# A nanobody at the surface of ribosomal protein eS24

The surface covered by this nanobody comprised the N-terminal segment of its target, an adjacent strand and a helical face bearing polar and charged side chains. The target was small ribosomal subunit protein eS24 from a Candidatus Woesearchaeota archaeon. All structures and binding outcomes described here were computed, not measured.

Target sequence: MELNITEKKEEPLLSRVFIKAELFYKGPTISNKDVKTSLASSLGADEKLIVVKHIYSSFGSGNIKITAYKYNSEKDIKIIEPKQKEKKGAVKEAPQEQPKAEGKK

Starting nanobody: QVQLVESGGGLVQAGGSLRLSCAASGSSFEYLYMGWYRQAPGKQRELVATIISSGIITYADSVKGRFTISRDNAKNTVYLQMNSLKPEDTAVYYCRHYLRERGRTYSYWGQGTQVTVSS

Predicted structure:
Amino acid sequence: MELNITEKKEEPLLSRVFIKAELFYKGPTISNKDVKTSLASSLGADEKLIVVKHIYSSFGSGNIKITAYKYNSEKDIKIIEPKQKEKKGAVKEAPQEQPKAEGKK
Amino acid sequence: QVQLVESGGGLVQAGGSLRLSCAASGSSFEYLYMGWYRQAPGKQRELVATIISSGIITYADSVKGRFTISRDNAKNTVYLQMNSLKPEDTAVYYCRHYLRERGRTYSYWGQGTQVTVSS
Repeated sequence: MELNITEKKEEPLLSRVFIKAELFYKGPTISNKDVKTSLASSLGADEKLIVVKHIYSSFGSGNIKITAYKYNSEKDIKIIEPKQKEKKGAVKEAPQEQPKAEGKK
Repeated sequence: QVQLVESGGGLVQAGGSLRLSCAASGSSFEYLYMGWYRQAPGKQRELVATIISSGIITYADSVKGRFTISRDNAKNTVYLQMNSLKPEDTAVYYCRHYLRERGRTYSYWGQGTQVTVSS
């Protein structure tokens, strides 16, 4: 299975790069950790600089779409992403715009 | 400490094939990913291919369809099969292991192996 970065947009005012990627995978649900590790490997970056925002999956097609940020430093993450680090099961508890990162289908 | 030994480089004509190997030895560790990078004279080191512990693979756009990364977990070895080689693939190829050991992450690099593709 192969992850392809489909879009990189620099956001210099926020000291980060916006990333879209695709993965074709017909199997168990992909974890946020695996996505984070794969993006870090592709970008040659420390994985702690990667913040995965969304993982969208289509059951049956195997097409997985990912949005993420790669920050210049952990300091920039703390500045930009201050309050979402501790959301307990946020996708399950808040039927908001945040997609499920994993789960049974 | 992890030690990486690369092999399989050499001189080949355009259109030819090479297979690089990188064997890892050392203490107990948790792999996060393995990969191949290359550096041509006067250029920055660039990604060629990676594979993470769960099997997700990435390739540089310039090598897609021509190169294949694989690994043998029993031998702690990562491979790069390079087909349809072009003169622009000429570079020193480096193996990288990114791993966790005793709660810390480390990046280990091989010594590099020269690949030269003649036109």

Residues are numbered sequentially along each chain, without an antibody numbering scheme. Each variant was compared with the parent sequence, the best design up to that point. All substitutions were in the binder and came in pairs, so none was tested alone.

## 1. T50S and S54R

In the T50S/S54R variant, predicted binding was far weaker than in the parent sequence. In the binder's CDR2, Thr50 had packed against and hydrogen-bonded to target Ser41, while Ser54 had hydrogen-bonded to target Asp34. The variant had no reliable pose. Serine kept the hydroxyl at position 50 but lacked the methyl, and arginine may have been too long for the close approach to Asp34.

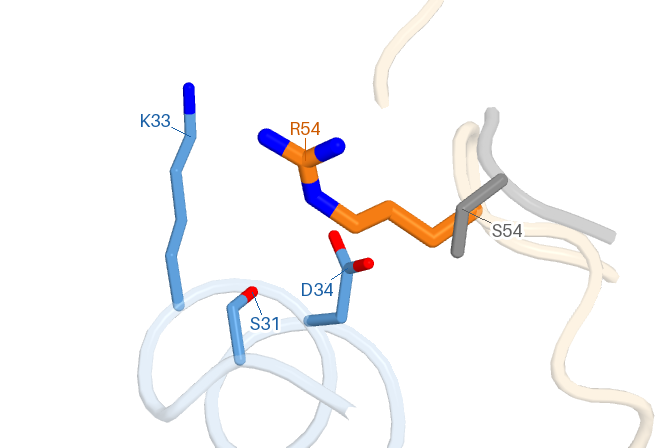
S54R overlaid on the parent pose near target Ser31, Lys33 and Asp34, with the old side chain gray, the new one orange and target residues blue. In every panel, a dashed line is a polar contact in that particular model; some don't hold up in repeat predictions, and the text doesn't count them.

## 2. I52L and Y98R

The I52L/Y98R variant was expected to bind much less strongly. Binder Ile52 in CDR2 had rested on target Asp34, Thr37 and Ser38, whereas Tyr98 in CDR3 only grazed target Asp46 and Glu47. No dependable complex emerged, despite arginine's charge complementing those acids. Leucine branches farther from the backbone than isoleucine and may have fitted the helix poorly.

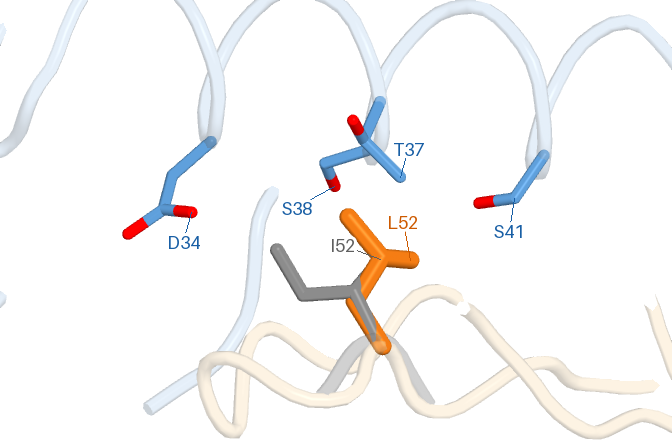
I52L overlaid on the parent pose near target Asp34, Thr37, Ser38 and Ser41.

## 3. I56V and Y59W

The I56V/Y59W variant was predicted to engage the target less strongly than the parent did. In CDR2, Ile56 had packed against target Met1, Leu23, Ile30, Asp34 and Ser38; the shorter valine reached only Met1.

Trp59 kept tyrosine's packing on target Glu2 and added a hydrogen bond to it. Binder Tyr37 and Arg96 also gained hydrogen bonds to the backbone of target Ser41 and Gly44, respectively. These additions apparently did not repay the lost hydrophobic packing.

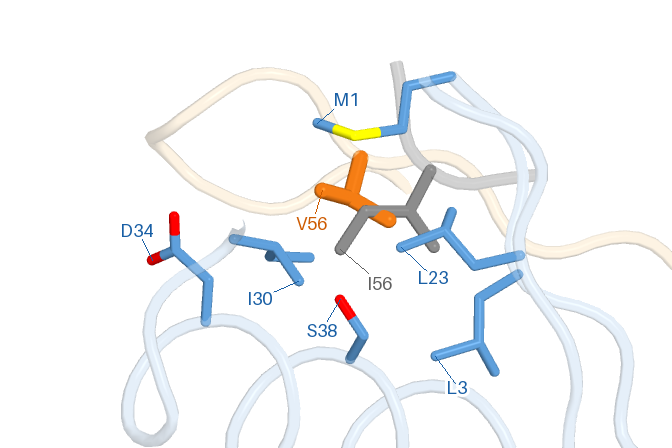
I56V among target Met1, Leu3, Leu23, Ile30, Asp34 and Ser38.

## 4. I56F and I57T

With I56F and I57T, engagement was predicted to be enhanced. Phe56 retained target Met1, Leu23, Ile30 and Asp34, and gave up Ser38 while reaching Tyr25. Its ring plausibly covered this largely hydrophobic patch more fully.

Thr57 preserved isoleucine's backbone hydrogen bonds with target Met1 and Leu3, which require no particular side-chain group. An unfavorable approach of binder Arg100 to target Lys33 also disappeared. Both substitutions entered the parent sequence.

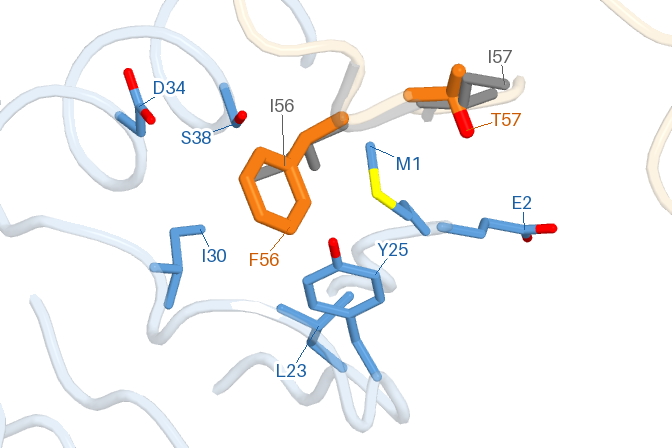
I56F and I57T with target Met1, Glu2, Leu23, Tyr25, Ile30, Asp34 and Ser38.

## 5. Y59M and G103D

In the Y59M/G103D variant, modelled binding was stronger than in the parent. Met59 packed on target Glu2 as tyrosine had. In CDR3, Gly103 had brushed target Lys48, but Asp103 made no persistent contact, so these contacts did not explain the gain.

The pose shifted. In the resulting complex, binder Arg100 formed salt bridges with target Asp46 and Glu47, and binder Leu32 lay against Glu47. Both substitutions were carried forward.

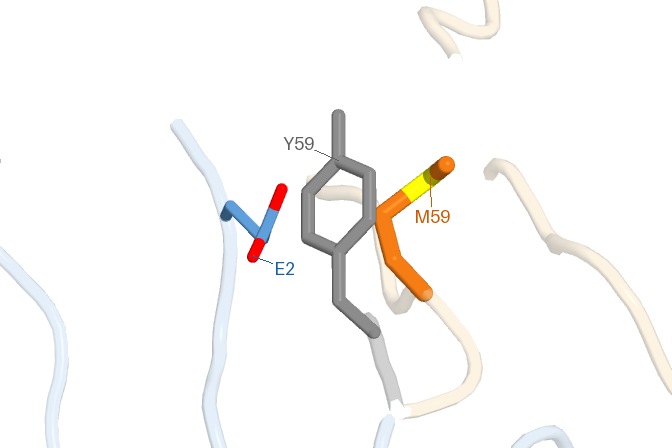
Y59M beside target Glu2.

## 6. L32I and F56I

The L32I/F56I variant was predicted to bind less strongly. In CDR1, Leu32's packing on target Glu47 gave way to glancing contacts with Thr37 and Glu47. Ile56 regained target Ser38 but lost Tyr25 and Asp34.

The pose moved, and binder Arg100 stopped packing on target Lys48. Binder Thr57 gained a hydrogen bond to the target's Met1 backbone, and Thr58 gained packing on target Leu3. The decline was consistent with a preference for phenylalanine at position 56, though L32I may have contributed.

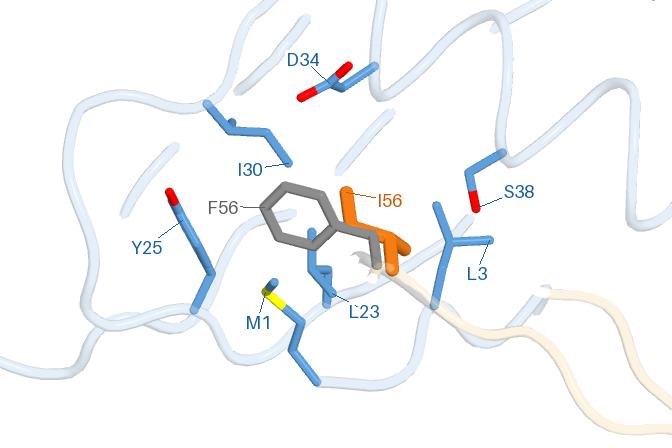
F56I among target Met1, Leu3, Leu23, Tyr25, Ile30, Asp34 and Ser38.

## 7. I52A and T105W

The I52A/T105W variant was predicted to engage the target far less strongly than the parent did. It could not be placed with confidence. Alanine removed most of the side chain that had covered target Asp34, Thr37 and Ser38, a plausible cause. Binder Thr105 in CDR3 had made no lasting contact, leaving tryptophan's role unclear.

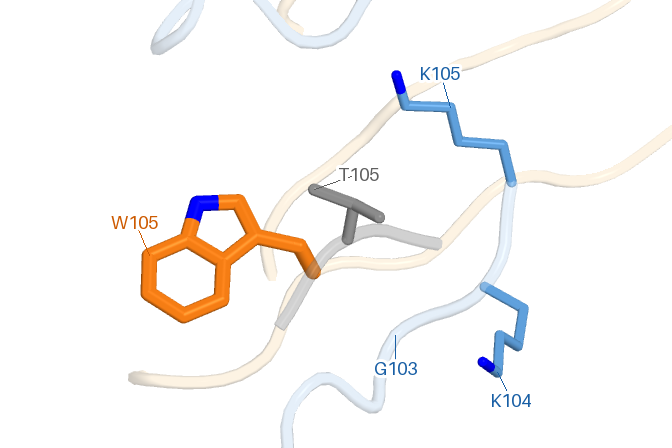
Binder substitution T105W overlaid on the parent pose near the target's Gly103, Lys104 and Lys105.

## 8. Y33S and T105V

With Y33S and T105V, engagement was expected to be severely impaired. Binder Tyr33 in CDR1 had packed on target Ser41, and serine offered little surface to replace its ring. Valine closely resembled threonine in shape and occupied a position without steady contacts. The lost ring was therefore the likelier cause, although no trustworthy pose was available to check this.

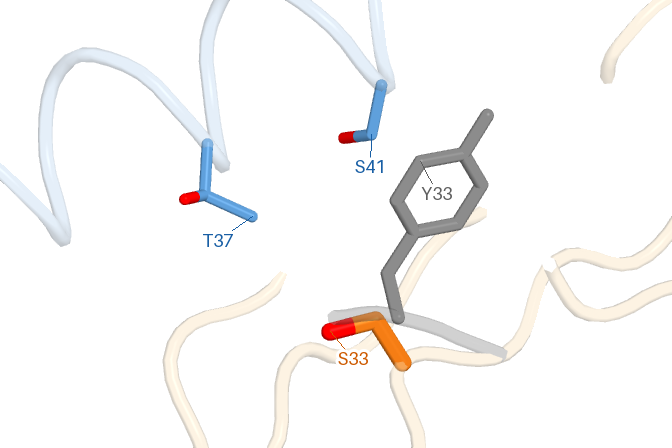
Y33S overlaid on the parent pose near target Thr37 and Ser41.

## 9. L32M and R100N

In the L32M/R100N variant, computed binding was much weaker than in the parent, and the pose was uncertain. Binder Arg100 had paired with target Asp46 and Glu47 while packing against the like-charged Lys48. Short, neutral asparagine would remove that repulsion but also the salt bridges, perhaps the greater loss. Methionine may also have disturbed Leu32's fit against Glu47.

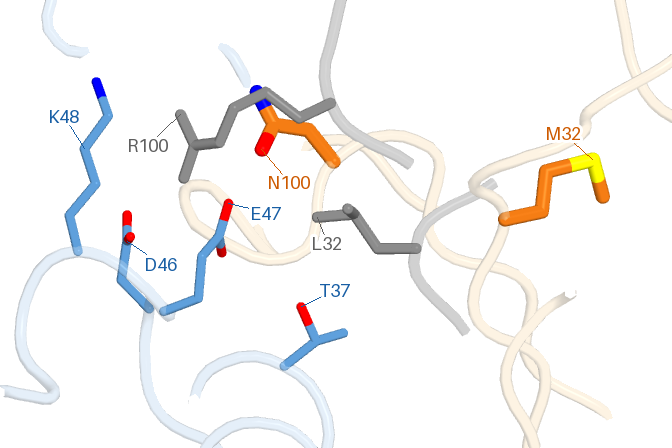
R100N and L32M overlaid on the parent pose near target Thr37, Asp46, Glu47 and Lys48.

## 10. Y98K and D103N

The Y98K/D103N variant was predicted to bind far less strongly. Binder Tyr98 had only skimmed target Glu47, and Asp103 had no steady partner, yet the variant lacked a credible pose. Such sparse contacts did not account for the decline. An effect on the conformation or charge of CDR3 was possible.

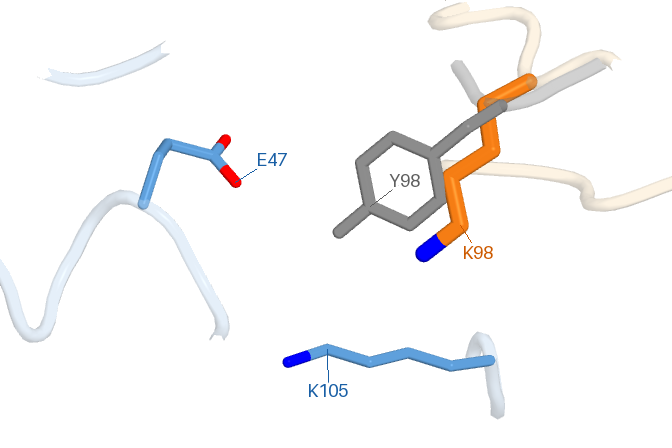
Y98K overlaid on the parent pose near target Glu47 and Lys105.

## 11. T50I and Y98W

The T50I/Y98W variant was expected to engage the target much less strongly than the parent did. No convincing pose was found. Isoleucine kept threonine's branching but lacked the hydroxyl for a hydrogen bond to target Ser41. Tryptophan preserved aromatic character near target Glu47, although its larger ring may have been hard to accommodate.

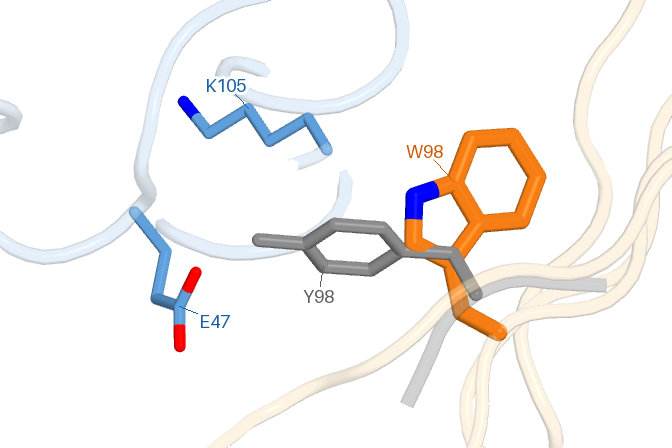
Y98W overlaid on the parent pose near target Glu47 and Lys105.

## 12. Y33S and Y98D

With Y33S and Y98D, predicted engagement fell sharply. The binder lost the ring that had rested on target Ser41 and acquired a negative charge near target Glu47, and its placement became unreliable. Repulsion may have contributed, but Y33S had already fared as poorly with another partner.

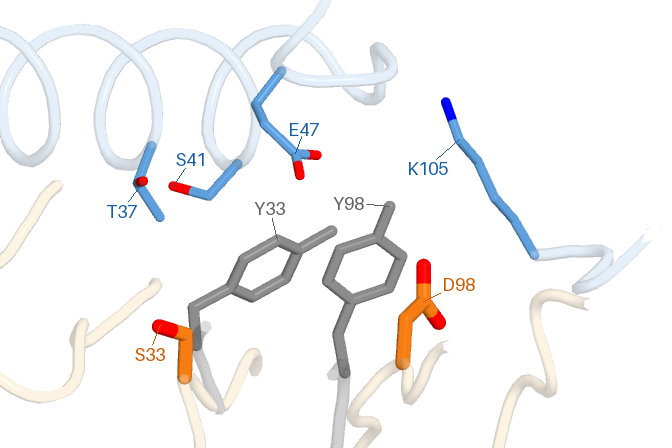
Y33S and Y98D overlaid on the parent pose near target Thr37, Ser41, Glu47 and Lys105.

## 13. I52V and F56Y

In the I52V/F56Y variant, predicted binding was far weaker than in the parent. Valine shortened the side chain lying on target Asp34, Thr37 and Ser38. Tyrosine added a hydroxyl to the ring that had faced target Met1, Leu23 and Ile30, where burying a polar group could be costly. Both changes were small, yet no well-defined pose remained.

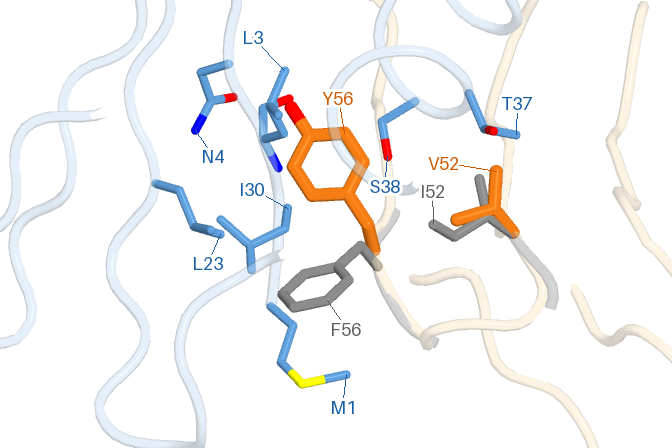
F56Y and I52V overlaid on the parent pose near target Met1, Leu3, Asn4, Leu23, Ile30, Thr37 and Ser38.

## 14. S54N and T105F

The S54N/T105F variant was computed to bind much less strongly, and its pose was unresolved. Asparagine can donate hydrogen bonds but, like arginine earlier, may not have matched the geometry of Ser54's bond to target Asp34. Phenylalanine replaced a binder residue without stable contacts, so an indirect effect on CDR3 could not be excluded.

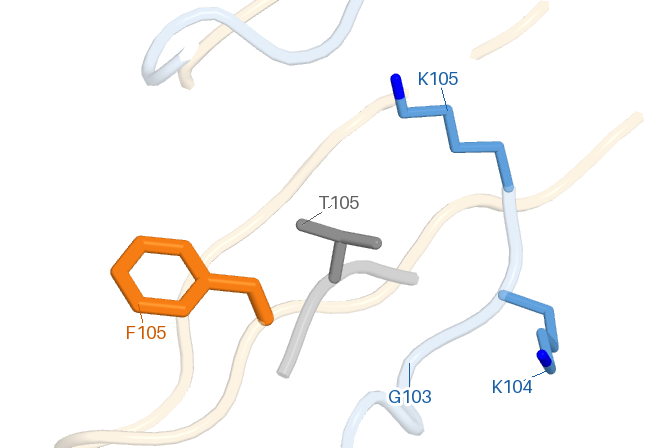
Binder substitution T105F overlaid on the parent pose near the target's Gly103, Lys104 and Lys105.

## 15. I52M and F56L

The I52M/F56L variant was modelled as engaging the target far less strongly than the parent did. Methionine lacked the branched shape that had rested on the target helix, and leucine lacked the ring that had reached target Tyr25. No reliable complex resulted, suggesting that hydrophobicity alone was insufficient in at least one of these positions.

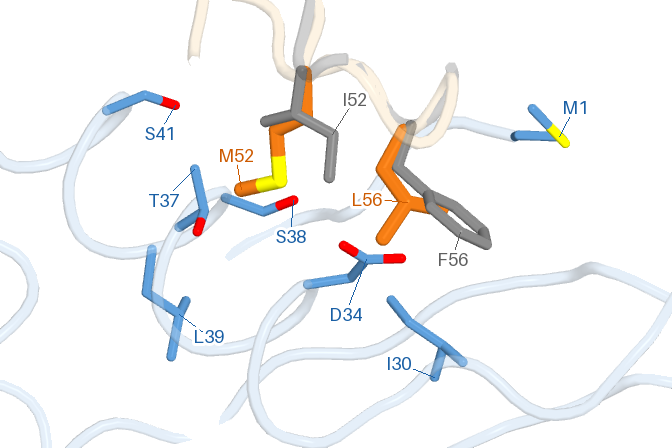
F56L and I52M overlaid on the parent pose near target Met1, Ile30, Asp34, Thr37, Ser38, Leu39 and Ser41.

## 16. Y33H and T58I

With Y33H and T58I, engagement was predicted to be greatly impaired. Histidine offered a smaller, more polar ring than the tyrosine on target Ser41. In CDR2, Thr58 had packed against target Ser38 and Ser42, where the larger isoleucine may have crowded the helix. The pose was too uncertain to distinguish these explanations.

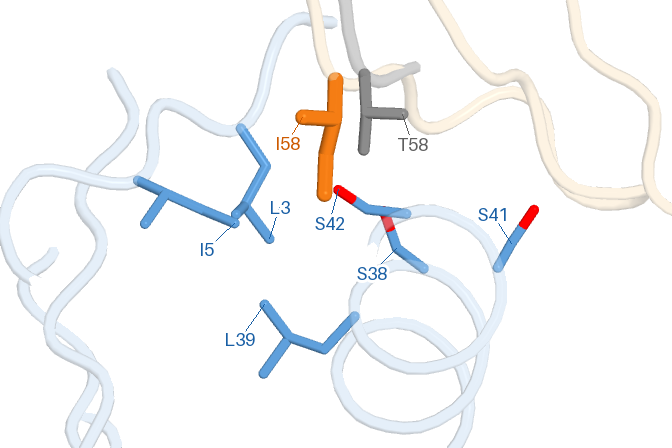
T58I near target Leu3, Ile5, Ser38, Leu39, Ser41 and Ser42.

## 17. I52V and R100E

In the I52V/R100E variant, computed binding was much weaker than in the parent, with no dependable pose. Glutamate reversed the charge that had paired with target Asp46 and Glu47, probably causing repulsion that the nearby Lys48 could not offset. Valine again trimmed the side chain facing the target helix and may have shared responsibility.

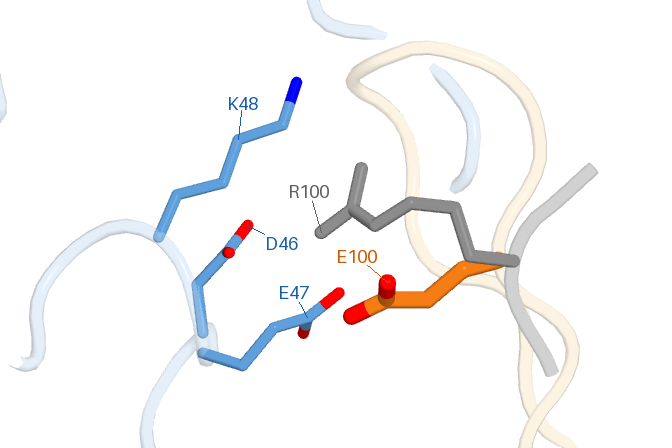
R100E overlaid on the parent pose near target Asp46, Glu47 and Lys48.

## 18. T50R and F56L

The T50R/F56L variant was expected to bind far less strongly. Arginine put a long, charged side chain where threonine had fitted closely against target Ser41, and leucine again removed the ring from the hydrophobic patch. Either change could have accounted for the absence of a credible pose.

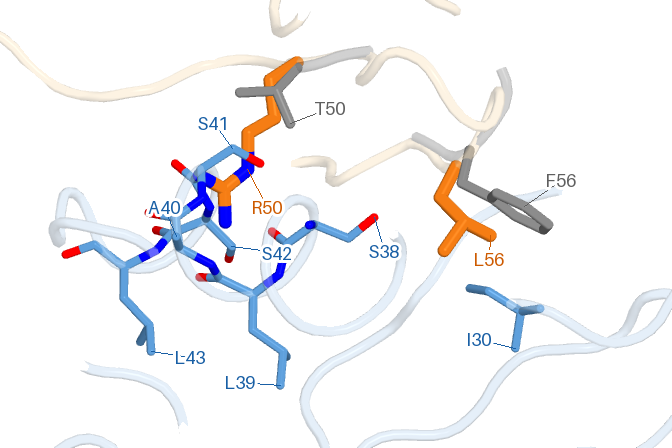
F56L and T50R overlaid on the parent pose near target Ile30, Ser38, Leu39, Ala40, Ser41, Ser42 and Leu43.

## What the target asked of a binder

The best design was variant 5, carrying I56F, I57T, Y59M and G103D. Its predicted binding was far better than that of the starting nanobody, and its interface was modelled with confidence.

Final nanobody: QVQLVESGGGLVQAGGSLRLSCAASGSSFEYLYMGWYRQAPGKQRELVATIISSGFTTMADSVKGRFTISRDNAKNTVYLQMNSLKPEDTAVYYCRHYLRERDRTYSYWGQGTQVTVSS

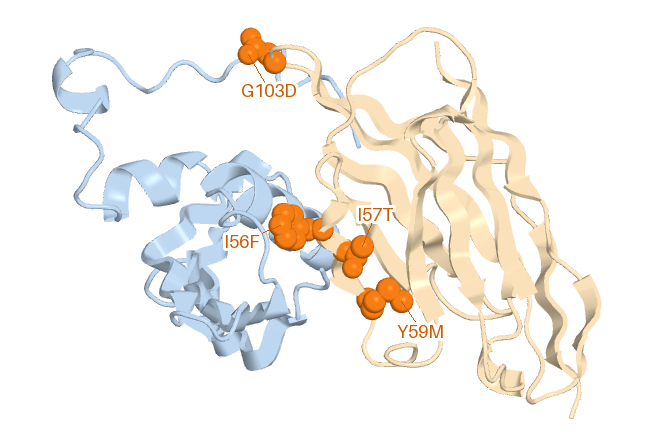
The final complex, with the target pale blue, the binder pale orange and side chains differing from the start as orange spheres.

The predictions favored an interface centered on CDR2. Phenylalanine at binder position 56 suited the patch of target Met1, Leu23, Tyr25 and Ile30. Beside it, the backbone of Thr57 paired with target Met1 and Leu3, Met59 packed on target Glu2, and framework Lys64 hydrogen-bonded to target Asn4.

Along the target helix, the predictions favored keeping small hydroxyl-bearing residues: binder Thr50 against Ser41, Ser54 against Asp34, and Thr58 against Ser38 and Ser42. Binder Ile52 supplied branched packing, Tyr33 an aromatic ring, and framework Leu47 a further contact with target Ser42. At the target's acidic Asp46 and Glu47, the preferred partner was the long, positive Arg100, accompanied by Leu32.

Within the limits of paired substitutions, the predictions argued against smaller or more polar residues at binder position 56, loss of the positive charge at 100, and even conservative replacements at 33, 50, 52 and 54. Every variant altering Tyr98 or Thr105 also fared poorly, so sparse contact with the target was no assurance that a position could safely be changed.